# Tuning a minibinder against a GntR-type protein

The target is an HTH gntR-type domain-containing protein from an unclassified Micromonospora. Its site combines an exposed strand with a neighboring helix rich in hydrophobic side chains.

Target sequence: MPTPHYGQPRYRTIADELRQRIEGGIIPPGSLLPAESALTAEFRASRGTIRQAIAALREAGLAATEHGRGTYAVAASLGDGSHVEVRRQQVPADGRLSLLFGLEEGAMLVEHEEVKRRGDYVESVVRTYRRST

Starting binder, 79 residues: NNPGSPLIARIEIKNLTPAQLSPRDVREGYKYRVHVRLYRVRGEIFRLIFQSPRLARNEDEIEEVLNEALALAAVRARQ

At the start, the binder's first strand pairs backbone to backbone with target E123, V125, R127 and Y129, while its second helix runs from target V122 to R96, L99 and L100.

Nothing is measured in a lab: the structures are predicted, and a computed interface score decides each effect. Every mutant is built on and compared with the current lead, initially the starting binder.

## 1. What does P6Y do?

P6Y is predicted to weaken binding greatly. The loop proline only grazes the target, whereas tyrosine rests against target R131 and pairs with its backbone. However, the binder shifts, and its S5 and Y32 lose hydrogen bonds, which may outweigh the gain.

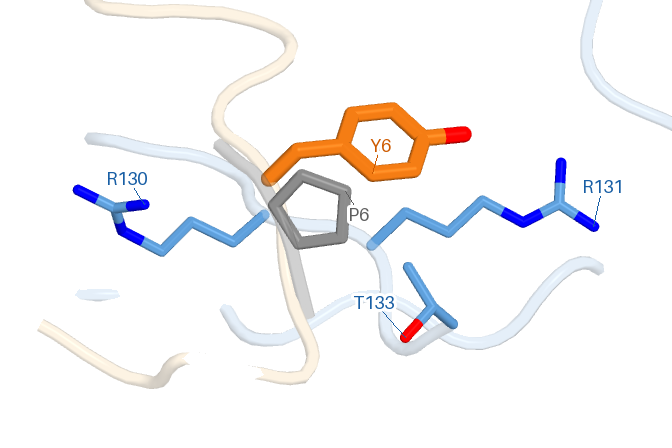
P6Y near target R130, R131 and T133, with the old binder overlaid on the new pose, the old side chain gray, the new orange and the target blue. The close-ups each come from a single predicted structure, whose polar contacts are dashed; the text follows the consensus of the predictions, so the two can differ.

## 2. How does L7W/R40F fare?

L7W/R40F is far inferior by the score. On the first strand, tryptophan trades leucine's contacts with target T128 and R130 for R131. At loop position 40, phenylalanine touches target L100 and F101 but cannot make arginine's hydrogen bond to the L100 backbone. Either change could be responsible.

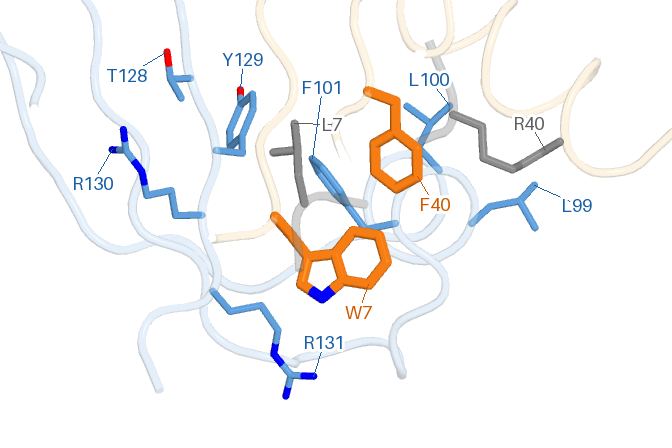
L7W/R40F with target L99 to F101 and T128 to R131.

## 3. What happens with R40N?

R40N is predicted to strengthen binding and becomes the current lead. Asparagine gives up arginine's hold on target L100 and F101, and the binder resettles. Its P6 now meets target F101, and its L7 swaps packing against target T128 and R130 for a backbone hydrogen bond with R131. The benefit plausibly comes from this longer strand pairing.

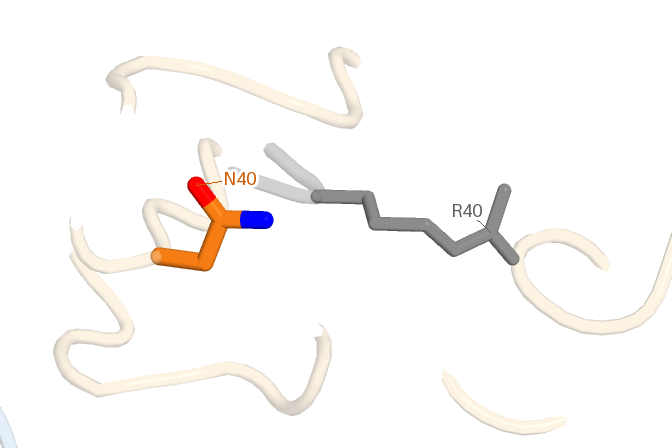
R40N, with the old binder overlaid on the new pose and no target residue close enough to draw.

## 4. What follows from A9T?

A9T sharply weakens predicted binding. Alanine, on the first strand, sits against target F101 and pairs with Y129. Threonine pairs with target R131 instead, and binder L7 loses that bond. The branched side chain may fit poorly, pushing the strands out of alignment.

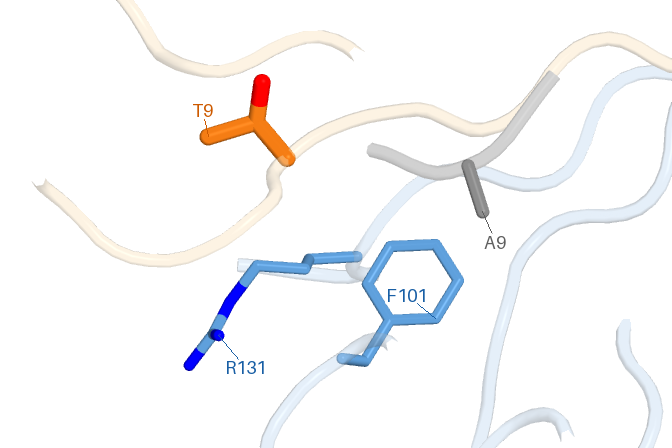
A9T with target F101 and R131, the old binder overlaid on the new pose.

## 5. How does L70E compare?

By the score, L70E is much inferior. This leucine on the second helix lies against target L97 and Y129. Glutamate forms a salt bridge with target R96 and a hydrogen bond to Y129, but the pose moves. Those bonds probably cannot repay the cost of putting a charge in a hydrophobic spot.

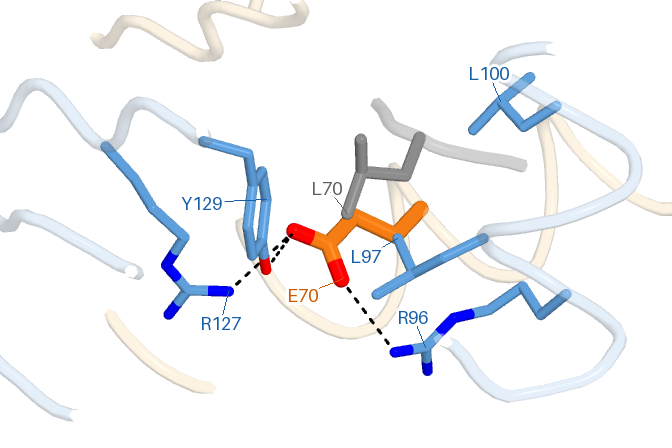
L70E among target R96, L97, L100, R127 and Y129.

## 6. What is the effect of N67D?

N67D leaves predicted binding about the same, so it is not kept. Aspartate preserves this helix position's packing and backbone hydrogen bond with target R96 and adds a salt bridge. Competition from water may make that charge pair worth little.

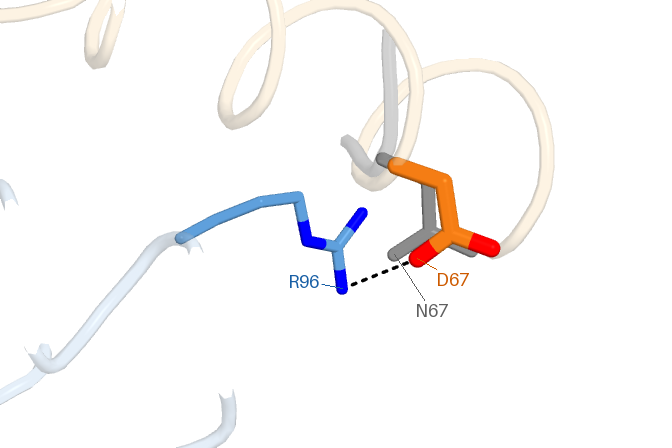
N67D beside target R96, the old binder overlaid on the new pose.

## 7. What does A71W do?

A71W scores about level with the current lead. Alanine on the second helix touches target R96, and tryptophan reaches G95 as well. Meanwhile, binder N67 lets go of target R96 and binder I62 leaves target V122, so gains and losses may cancel.

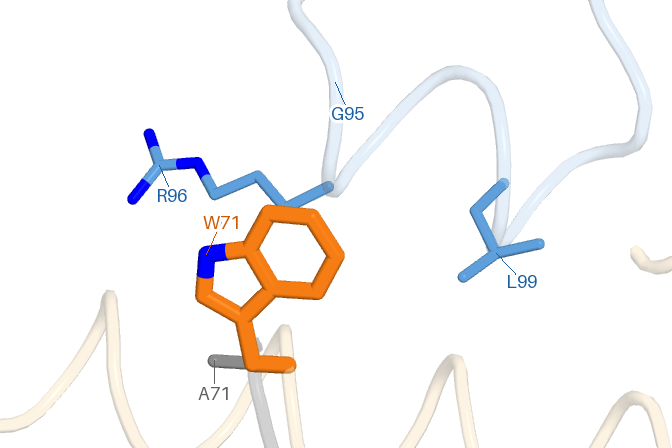
A71W with target G95, R96 and L99.

## 8. How does I8M/A9D fare?

A large loss of binding is predicted for I8M/A9D. Position 8 moves from target R130 to F101 and R131, while aspartate loses alanine's packing against F101 and its pairing with Y129. Binder L7 also comes unpaired. A charge probably suits position 9 poorly, though the two changes are not separated.

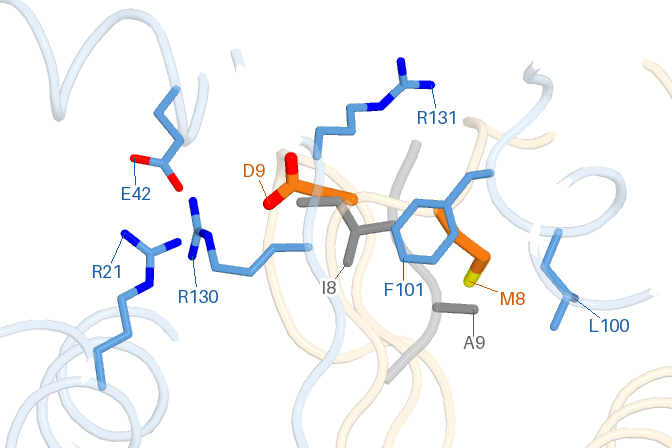
I8M/A9D with target R21, E42, L100, F101, R130 and R131, the old binder overlaid on the new pose.

## 9. What happens with N1Q/E12L?

N1Q/E12L is predicted to weaken binding substantially. Position 1 has no stable target contact either way. On the first strand, glutamate lies against target V126, which leucine hardly reaches. The pose shifts and binder L7 loses its bond to target R131, but the contacts do not show which change drives this.

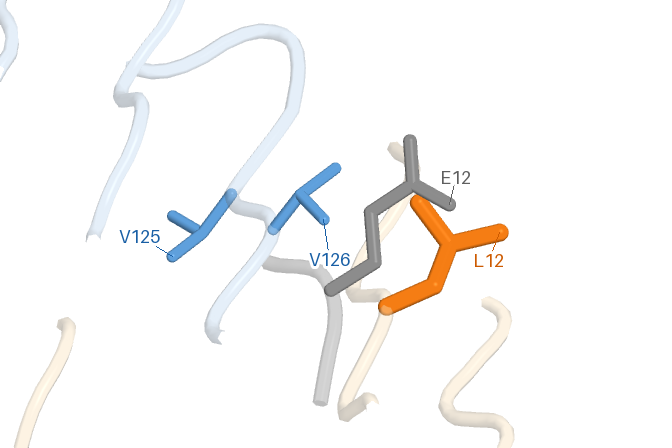
E12L beside target V125 and V126.

## 10. How does R27I/A74L compare?

The score is essentially unchanged by R27I/A74L. Position 27, in the first helix, stays off the interface. In the second helix, leucine extends alanine's contact with target L99 to R96 and L100. Binder N67 loses its grip on target R96, perhaps offsetting the extra packing.

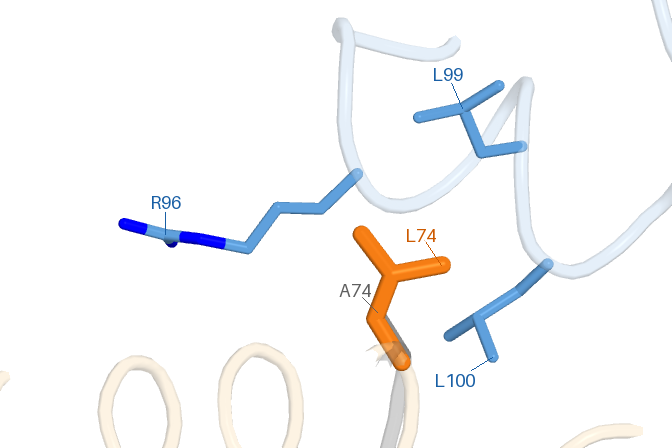
A74L with target R96, L99 and L100, the old binder overlaid on the new pose.

## 11. What follows from N15H?

N15H makes no clear difference to predicted binding. Histidine drops asparagine's hydrogen bond to the backbone of target V122 and gains contact with Y121. Strand pairing with target E123 survives, and may matter more than the side chain.

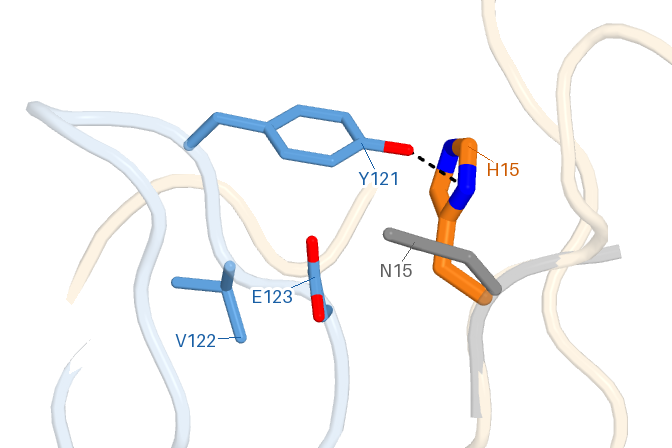
N15H with target Y121, V122 and E123.

## 12. What does R10Q/N15H do?

R10Q/N15H roughly ties with the current lead by the score. Glutamine rests on target V126 as arginine does, suggesting that strand position 10 needs no positive charge. Histidine hydrogen-bonds to target Y121 in place of V122 and stays paired with E123.

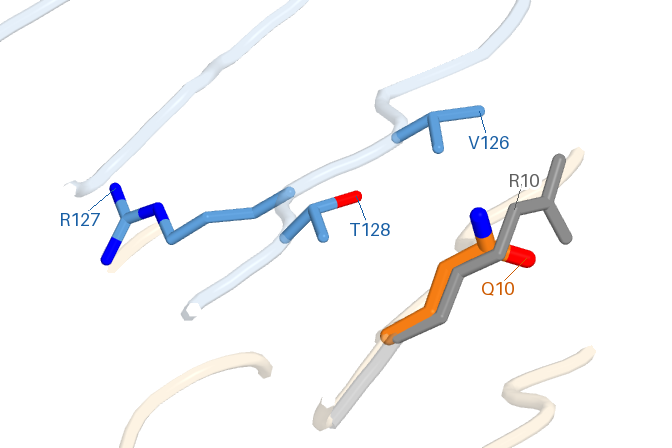
R10Q with target V126, R127 and T128.

## 13. What is the effect of P6R?

P6R is inferior by the score to the current lead, which still carries only R40N. Proline touches target F101 and makes a backbone hydrogen bond to R131, while arginine finds no lasting partner. Binder L7 loses its pairing too, so proline's rigid ring may help position the start of the strand.

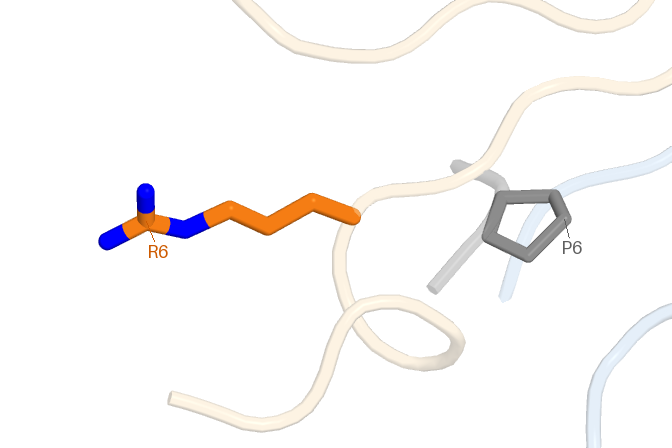
P6R, with the old binder overlaid on the new pose and no target residue near enough to show.

## 14. How does R10E/I11T fare?

Predicted binding falls steeply with R10E/I11T. Glutamate keeps the contact with target V126 and adds T128. Threonine stays paired with target R127 but loses isoleucine's packing against Y129, and the pose shifts. Losing that hydrophobic contact is a plausible cause, although the charge reversal could contribute.

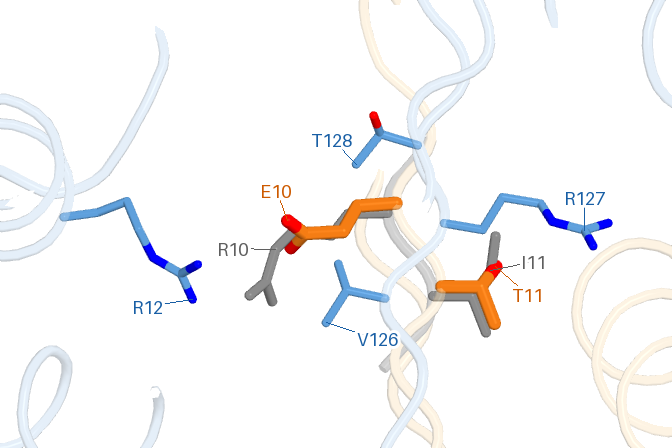
R10E/I11T with target R12, V126, R127 and T128, the old binder overlaid on the new pose.

## 15. What happens with R10K/N15Q?

R10K/N15Q is neither superior nor inferior by the score. Lysine takes over arginine's contact with target V126. Glutamine gives up the hydrogen bond to target V122, touches Y121 and remains paired with E123. Both strand positions appear to accept several polar side chains.

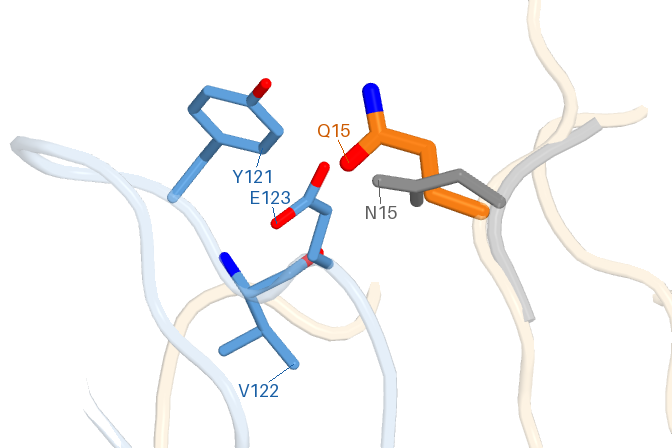
N15Q with target Y121, V122 and E123.

## 16. How does P6E/K14R compare?

P6E/K14R is predicted to weaken binding. Glutamate loses proline's contacts with target F101 and R131, while strand position 14 only skims E123 and S124 before and after. Binder L7 again comes unpaired. The resemblance to P6R points toward the missing proline without isolating it.

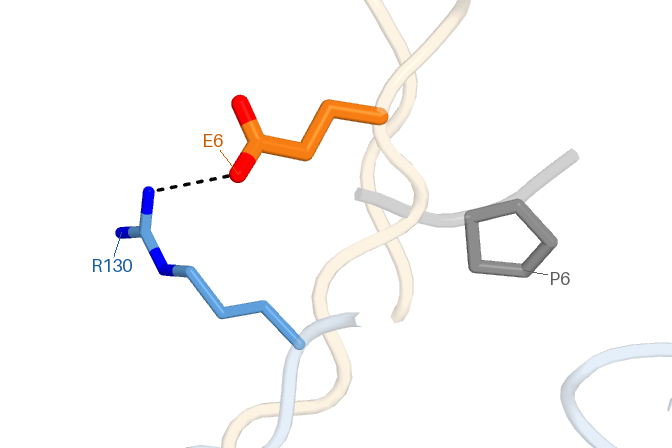
P6E near target R130, the old binder overlaid on the new pose.

## 17. What follows from L7M/L66I?

L7M/L66I comes out inferior by the score. The pose shifts, with methionine losing leucine's backbone bond to target R131 and isoleucine, on the second helix, scarcely reaching R127. Both changes preserve hydrophobic character, so shape probably matters at one or both positions.

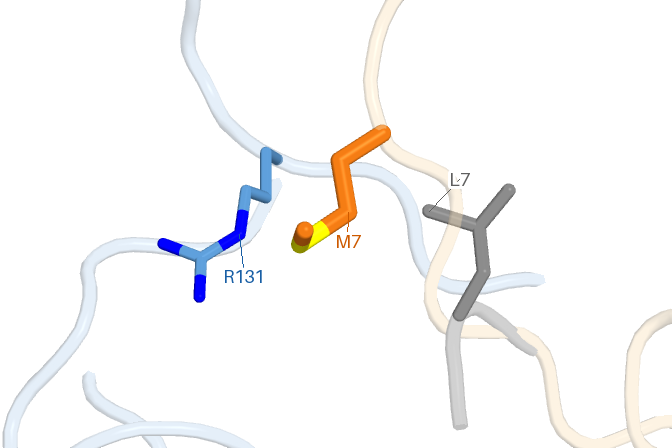
L7M beside target R131, the old binder overlaid on the new pose.

## 18. What does P53A/V65L do?

P53A/V65L is superior by the score, and both changes join R40N in the current lead. Neither loop position 53 nor helix position 65 has a steady target contact before or after, and binder I13 and I62 stop touching target V125. The contacts do not explain the gain.

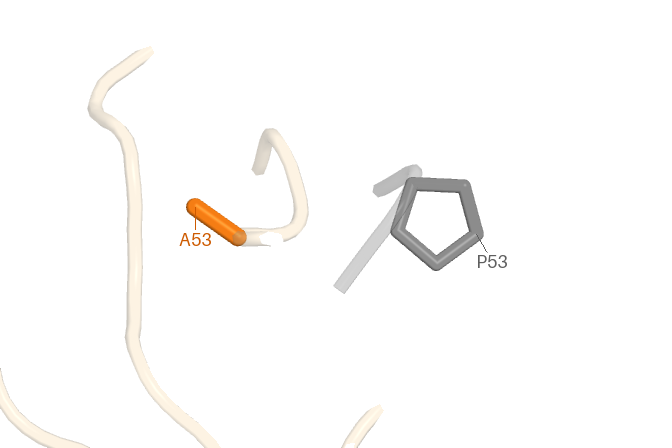
P53A, with the old binder overlaid on the new pose and no target residue close enough to draw.

## 19. How does E28A/N67D fare?

E28A/N67D is predicted to weaken binding greatly. Loop position 28 remains off the interface, and aspartate again adds a salt bridge to target R96. Yet the binder shifts, and its P6, L7 and I11 lose contacts with target F101, R131 and Y129, respectively. N67D alone is neutral in mutant 6, which casts suspicion on E28A, but the current lead has changed since then.

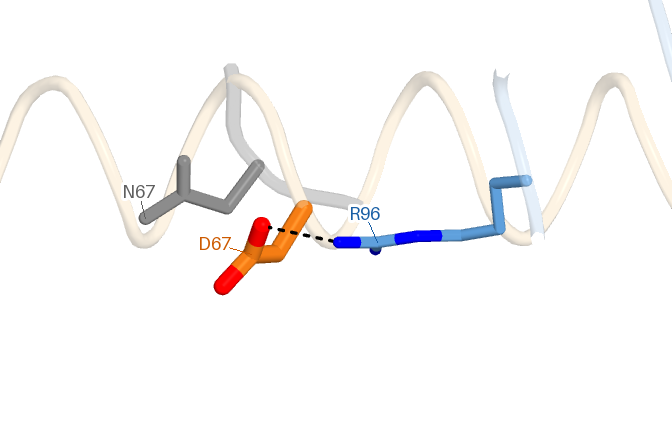
N67D beside target R96, the old binder overlaid on the new pose.

## What does this target want from a binder?

The best design is R40N/P53A/V65L, far superior to the start by the score and with a confidently predicted interface.

Final sequence: NNPGSPLIARIEIKNLTPAQLSPRDVREGYKYRVHVRLYNVRGEIFRLIFQSARLARNEDEIEELLNEALALAAVRARQ

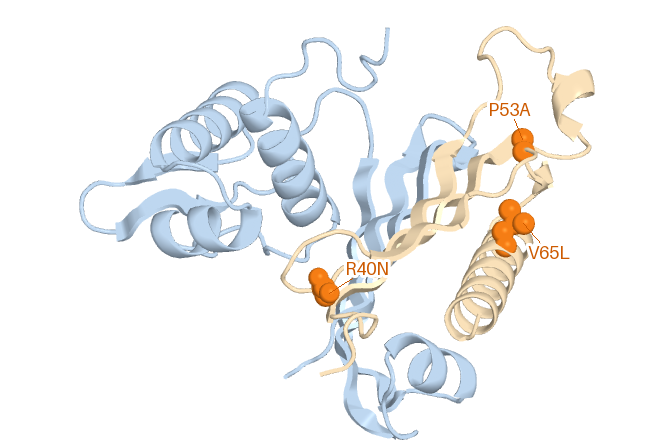
The whole final complex, with the target pale blue, the binder pale orange and side chains that differ from the start as orange spheres.

The predictions favor a long strand pairing, joining the backbones of binder L7, A9, I11, I13 and N15 to target R131, Y129, R127, V125 and E123. They prefer proline at binder position 6 and a small alanine at 9, both against target F101. Keeping binder L7, I11 and E12 also looks prudent, though that evidence comes from double changes. Positions 10 and 15 tolerate several polar side chains.

On the binder's second helix, the predictions favor hydrophobic L70 against target L97 and Y129, with binder L66 and A74 providing further packing. Acidic binder E59 and E63 form salt bridges with target R117 and R127, but neither is tested. Extra bulk at position 71 or 74, or an added salt bridge to target R96, brings no predicted gain in these mutants. At binder position 40, an asparagine with no steady contact is preferred to an arginine that touches the target.

The predictions argue against replacing binder P6, enlarging A9 or putting a negative charge at position 70, and against new local contacts that come at the expense of the strand pairing.